Nanobody mutations against bacterial ribosomal protein uL29

This site on the bacterial large ribosomal subunit protein uL29 poses a mixed chemical problem. Its helices display aromatic and aliphatic side chains among lysines and arginines, so a binder must cover greasy surface while accommodating the charges beside it. The binder here is a nanobody (VHH). All structures and binding outcomes below are computed, and none has been measured.

Target sequence: MKASELRKLSIDELRKKERELKENLFRLKFKLATGDLENTAQIRETRRDIARIKTILREYELEGQYGK

Starting nanobody: QVQLQESGGGLVQPGSSLRLSCAASGFTFSDYDMHWVRQAPGKGPEWVSIISDDGSRARYATSVKGRFSISRDNPSKTLYLQMNSLRPEDSAVYYCARDPGTDDVVSVTGILVDYRGQGTQVTVSS

Predicted complex (target, then binder):
Amino acid sequence: MKASELRKLSIDELRKKERELKENLFRLKFKLATGDLENTAQIRETRRDIARIKTILREYELEGQYGK
Amino acid sequence: QVQLQESGGGLVQPGSSLRLSCAASGFTFSDYDMHWVRQAPGKGPEWVSIISDDGSRARYATSVKGRFSISRDNPSKTLYLQMNSLRPEDSAVYYCARDPGTDDVVSVTGILVDYRGQGTQVTVSS
């Protein structure tokens, strides 16, 4: 999912999306461990989406910290 | 530096229970999913269990499901494995292992871990 699309989401929506992606990532890690995951790119893509969300949330936190 | 120290292994009879501990240091323990992996003599490593960073989710290999329970205590930076109804085929060196962070791609052959401890020996014999 593109960063521009994620930036349209509210802080609450971003936190919900992060929880959902973390749940999915955990399931993918389990599949990898049991040999049931053929496409490891799913793990990388999910990690990248989580990282994008974390970056956006940190930007909002810093804006609030500086009274913007 | 990342350090993981396993303990609690021993020699037990079939049907017994053991609780393994893993003390973590050198990283923010609560940011990482954690694994238990075991290796029997003459065999490759076998994945045992994973627990999420906050401890809310856990999964197990089919060979141990229903008998083993993974847990963690994030304030004390400790990972646990409760092993019940032990069988001779559970005999192995048990390792705790850290799952890589969100920004790492791990070159691991089916177990995505970047660090593990020295291991603790579990021997189940009649």

Numbering is sequential along each chain, not by an antibody scheme. Initially, binder Trp47, Ile50, Ser52, Arg57 and Arg59 cover the patch around target Phe26 and Phe30. Binder Asp33, Asp53 and Asp99 pair with basic residues, and binder Leu112 rests against target Leu32 and Ile43. Each variant is made from the incumbent, the best design so far, and compared with it.

1. Q: What does D99R in CDR3 do? A: It is predicted to diminish binding greatly. Binder Asp99 forms salt bridges with target Lys29 and Arg47, whereas the arginine variant cannot be placed reliably. Losing both ion pairs probably matters, and a positive charge here may add repulsion.

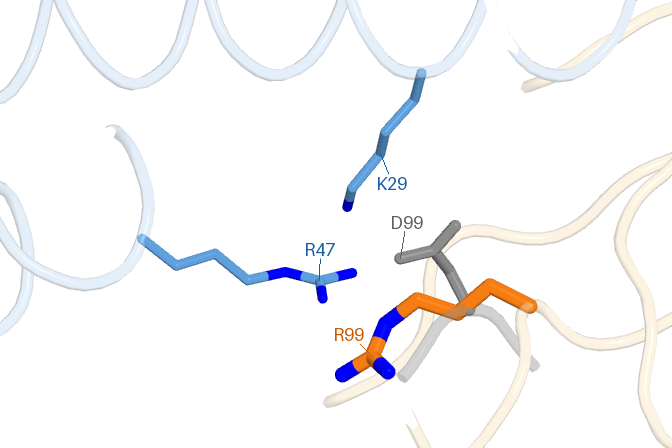
D99R beside target Lys29 and Arg47, with the old side chain gray, the new one orange and target residues blue. Here and below, any dashes link polar atoms that lie close in one sampled model; the text goes by what most predictions agree on, which may be fewer bonds.

2. Q: How does S52F in CDR2 fare? A: The modelled interaction gets weaker. Binder Ser52 lies against target Phe26, and with phenylalanine the docking becomes uncertain. A second ring may not fit where a small side chain already reaches the target.

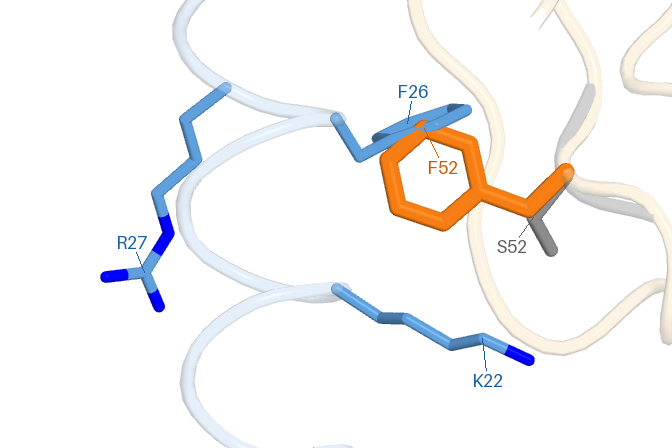
S52F laid onto the earlier design's pose, with target Lys22, Phe26 and Arg27.

3. Q: What follows from T109A in CDR3? A: It is predicted to boost binding greatly, and this variant becomes the incumbent. Binder Thr109 has no steady target contact, and Ala109 only grazes target Ala33. Binder Ile111 now settles on that same alanine, while binder Trp47 loses target Thr34 and binder Thr102 loses target Arg47. Removing a branched, polar side chain may let the loop sit more comfortably.

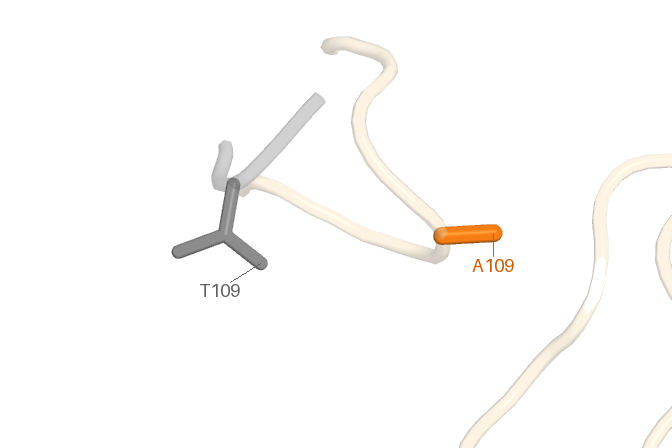
T109A, with the old binder laid onto the new pose and no target residue near enough to draw.

4. Q: How does R57N in CDR2 compare? A: It is inferior by the score. Binder Arg57 touches target Phe26 and forms a salt bridge with target Glu23. The shorter, neutral asparagine keeps only the Phe26 contact, which suggests that the ion pair contributes.

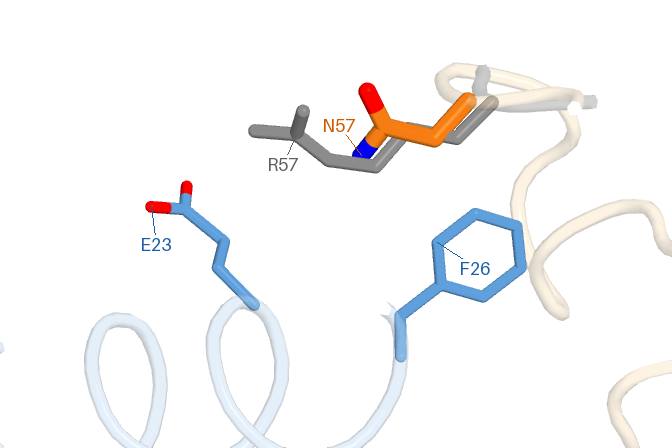
R57N with target Glu23 and Phe26.

5. Q: What happens with D99P in CDR3? A: The modelled interaction gets much weaker. The salt bridges from binder Asp99 to target Lys29 and Arg47 give way to an uncertain complex. Proline adds no positive charge, so losing the carboxylate may be damaging enough, although its ring could also distort the loop.

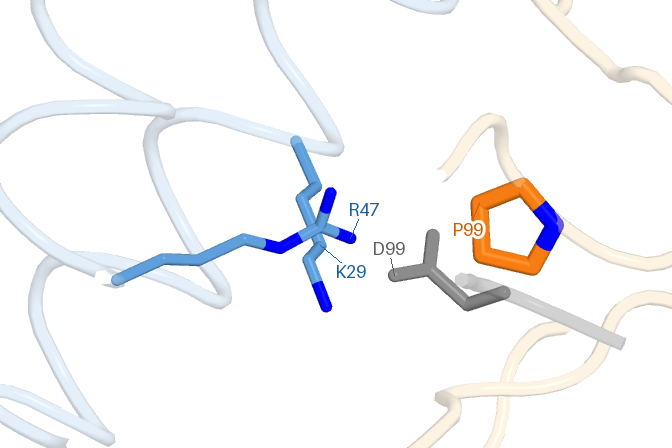
D99P with target Lys29 and Arg47.

6. Q: What is the effect of D99E in CDR3? A: It is expected to hurt badly. Glutamate keeps the charge that pairs binder Asp99 with target Lys29 and Arg47, yet no dependable binding arrangement emerges. Taken together, the substitutions here suggest that both the charge and the short reach of aspartate matter.

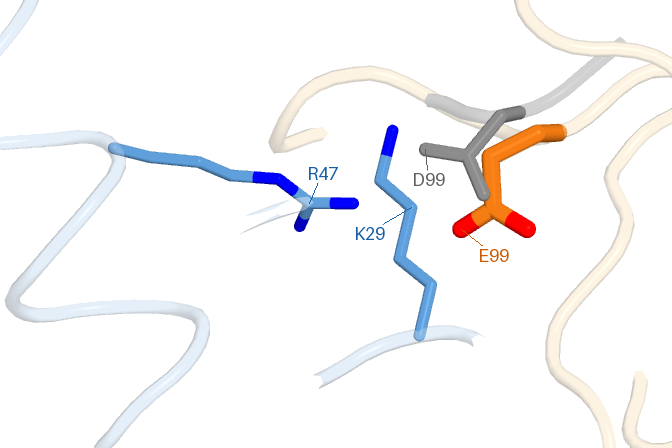
D99E with target Lys29 and Arg47.

7. Q: Where does I111F in CDR3 rank? A: By the score, it is inferior to the incumbent. Either side chain contacts target Ala33, and binder Trp47 even regains target Thr34. The contacts do not explain the decline, though a flat ring may fit less well than isoleucine.

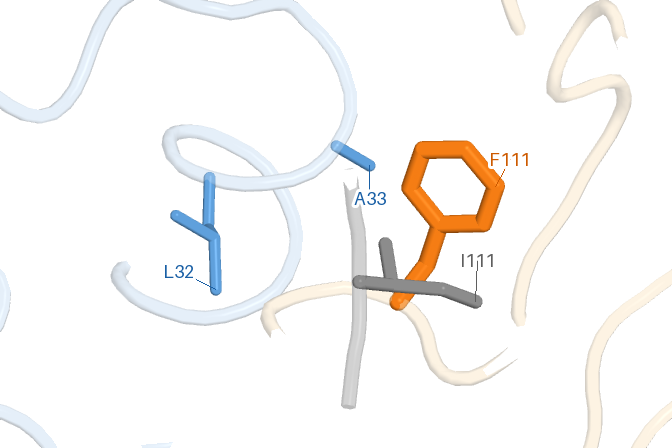
I111F with target Leu32 and Ala33.

8. Q: What does P100Y in CDR3 do? A: This mutation is predicted to diminish binding. Binder Pro100 rests against target Arg47, while Tyr100 instead makes a backbone hydrogen bond to it. Such a bond needs no aromatic ring, and the added bulk may be awkward for the loop.

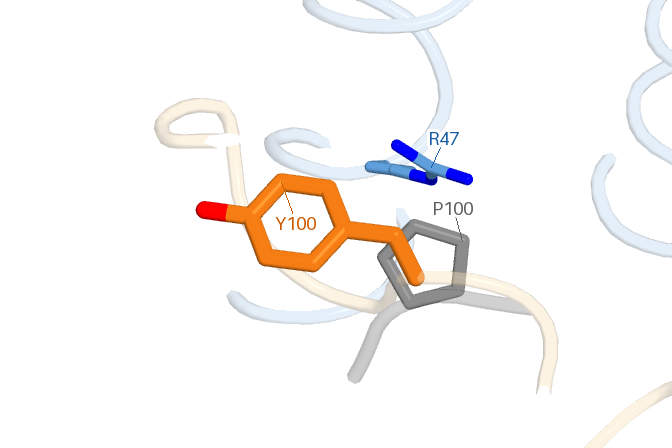
P100Y with target Arg47.

9. Q: How does R59N in CDR2 fare? A: It is far inferior by the score. Binder Arg59 and its replacement both touch target Phe30, so the contacts alone leave the large drop unexplained. Arginine's long chain and flat, charged tip may cover an aromatic ring better than a short amide can.

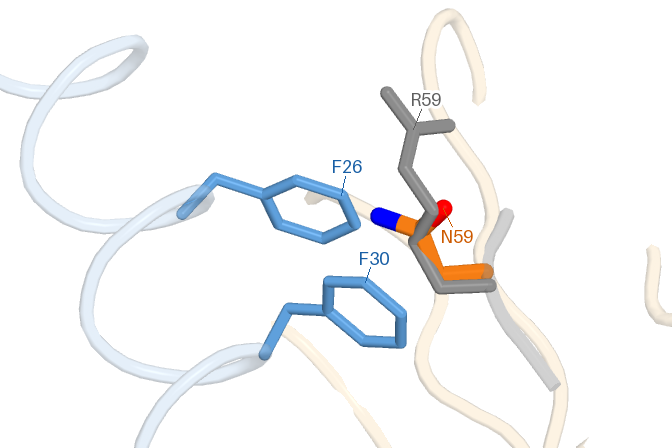
R59N with target Phe26 and Phe30.

10. Q: What follows from D33E in CDR1? A: Predicted binding diminishes sharply. Binder Asp33 touches target Phe26 and forms a salt bridge with target Lys29, but the glutamate variant has no trustworthy placement. With charge unchanged, the extra methylene probably spoils a close fit.

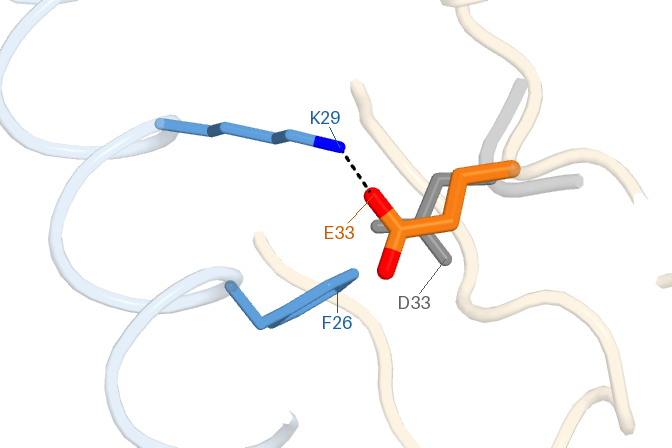
D33E with target Phe26 and Lys29.

11. Q: How does P100S in CDR3 compare? A: It is about level by the score, so the incumbent stays. Like tyrosine, serine trades proline's packing against target Arg47 for a backbone hydrogen bond. Proline thus seems dispensable, and tyrosine's penalty more likely comes from its size.

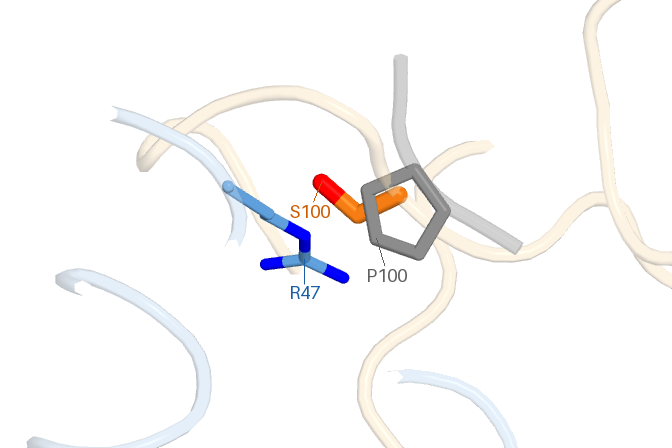
P100S with target Arg47.

12. Q: What happens with S107R in CDR3? A: The modelled interaction gets stronger, and the mutation joins T109A in the incumbent. Binder Ser107 makes no consistent contact, whereas Arg107 brushes target Leu32 and Thr40. Binder Leu112 also gains contact with Thr40. No new salt bridge appears, so arginine's reach may matter more than its charge.

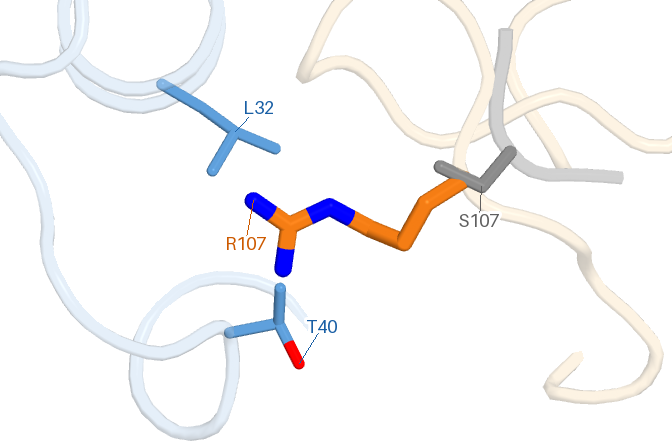
S107R with target Leu32 and Thr40.

13. Q: What is the effect of D103R in CDR3? A: This change is expected to hurt severely. In the incumbent, binder Asp103 lies against target Arg44 and forms a salt bridge with target Arg48. Arg103 holds no lasting contact, and binder Leu112 loses target Thr40. The target's arginine cluster probably repels the new positive charge.

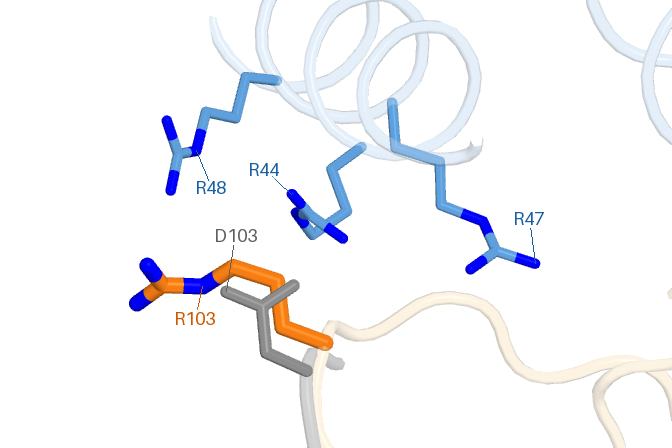
D103R with target Arg44, Arg47 and Arg48.

14. Q: Where does V105Y in CDR3 rank? A: It is superior by the score and is carried forward in the incumbent. Binder Val105 has no regular target partner, but Tyr105 lightly meets target Thr40 and Arg47. Binder Arg107 also sits more firmly on target Leu32. The larger side chain may extend the interface edge and steady the loop.

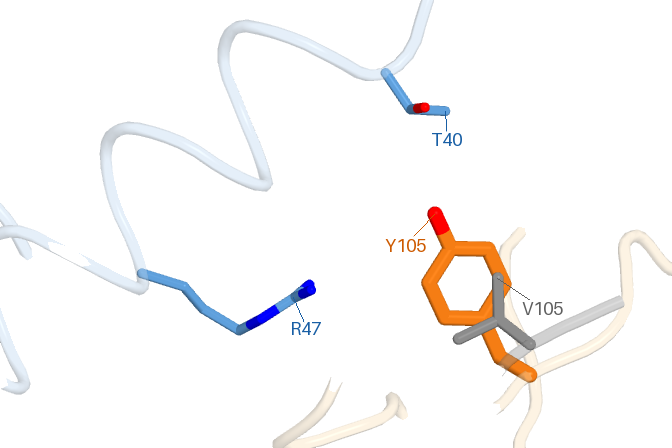
V105Y with target Thr40 and Arg47.

15. Q: What does I50R in CDR2 do? A: It makes the modelled interaction far weaker. Binder Ile50 nestles against target Phe26 and Lys29, and with arginine the model cannot settle on a complex. A long cation probably crowds this spot and repels the lysine.

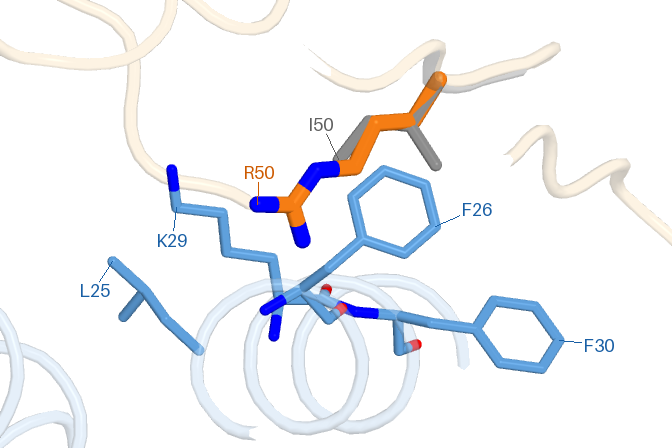
I50R laid onto the earlier design's pose, with target Leu25, Phe26, Lys29 and Phe30.

16. Q: How does A58V in CDR2 fare? A: Predicted binding is essentially unchanged, and the mutation is not kept. Both alanine and valine only skim target Phe26, so the extra nonpolar bulk apparently finds little to cover.

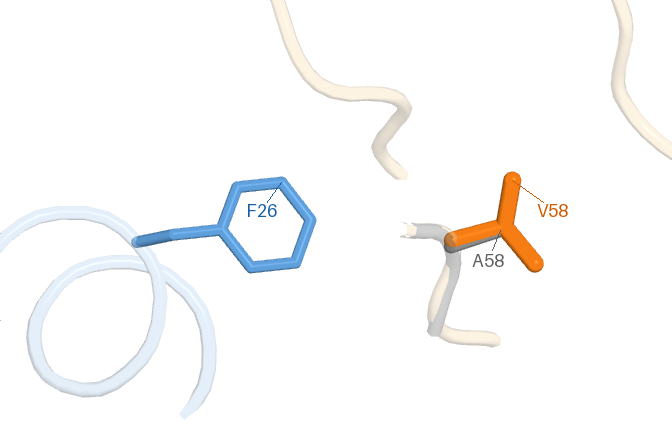
A58V with target Phe26.

17. Q: What follows from G110R in CDR3? A: It is expected neither to help nor to hurt appreciably, and the incumbent stands. Binder Gly110 makes glancing contact with target Leu32 and Ala33. Arg110 lies against target Ala33 and Gly35, but binder Arg107 loses its packing against target Leu32. The gain and loss may cancel.

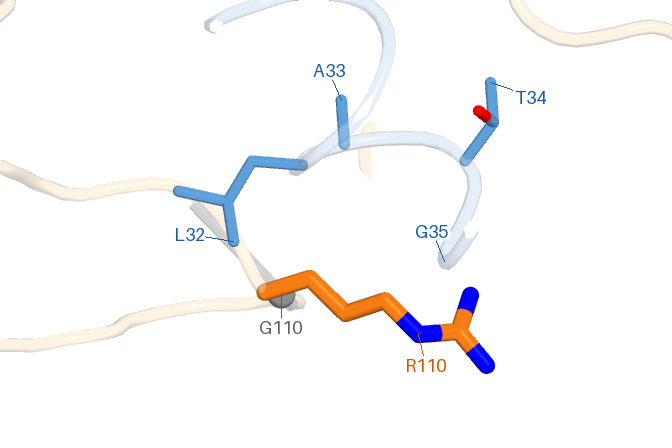
G110R with target Leu32, Ala33, Thr34 and Gly35.

The best design overall is V105Y/S107R/T109A. It is far superior to the start by the score, and its interface is predicted with confidence.

Final nanobody: QVQLQESGGGLVQPGSSLRLSCAASGFTFSDYDMHWVRQAPGKGPEWVSIISDDGSRARYATSVKGRFSISRDNPSKTLYLQMNSLRPEDSAVYYCARDPGTDDYVRVAGILVDYRGQGTQVTVSS

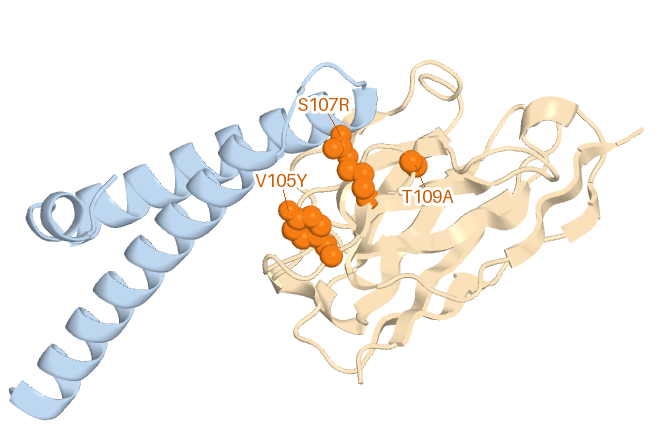
The final complex, with the target pale blue, the binder pale orange and side chains that differ from the start as orange spheres.

Against this target, the predictions favor aspartates facing the basic residues. In the final model, binder Asp33 and Asp99 pair with target Lys29, and binder Asp103 pairs with target Arg47 and Arg48. Around target Phe26 and Phe30, they favor a binder with nonpolar Ile50, small Ser52 and long Arg57 and Arg59, with Arg57 also pairing with target Glu23. Binder Asp53 meets target Lys22 and framework Trp47 covers target Phe30 and Ala33, although no variant tests either.

Along CDR3, the preference is for a small Ala109, with aliphatic Ile111 on target Ala33 and the untested Leu112 on target Leu32 and Thr40. The longer Tyr105 and Arg107 suit the interface edge. The predictions argue against lengthening the binder's acids at 33 and 99, removing the acid at 99, shortening the arginines at 57 and 59 to asparagine, placing arginine at 50, 99 or 103, and adding aromatic bulk at 52, 100 or 111.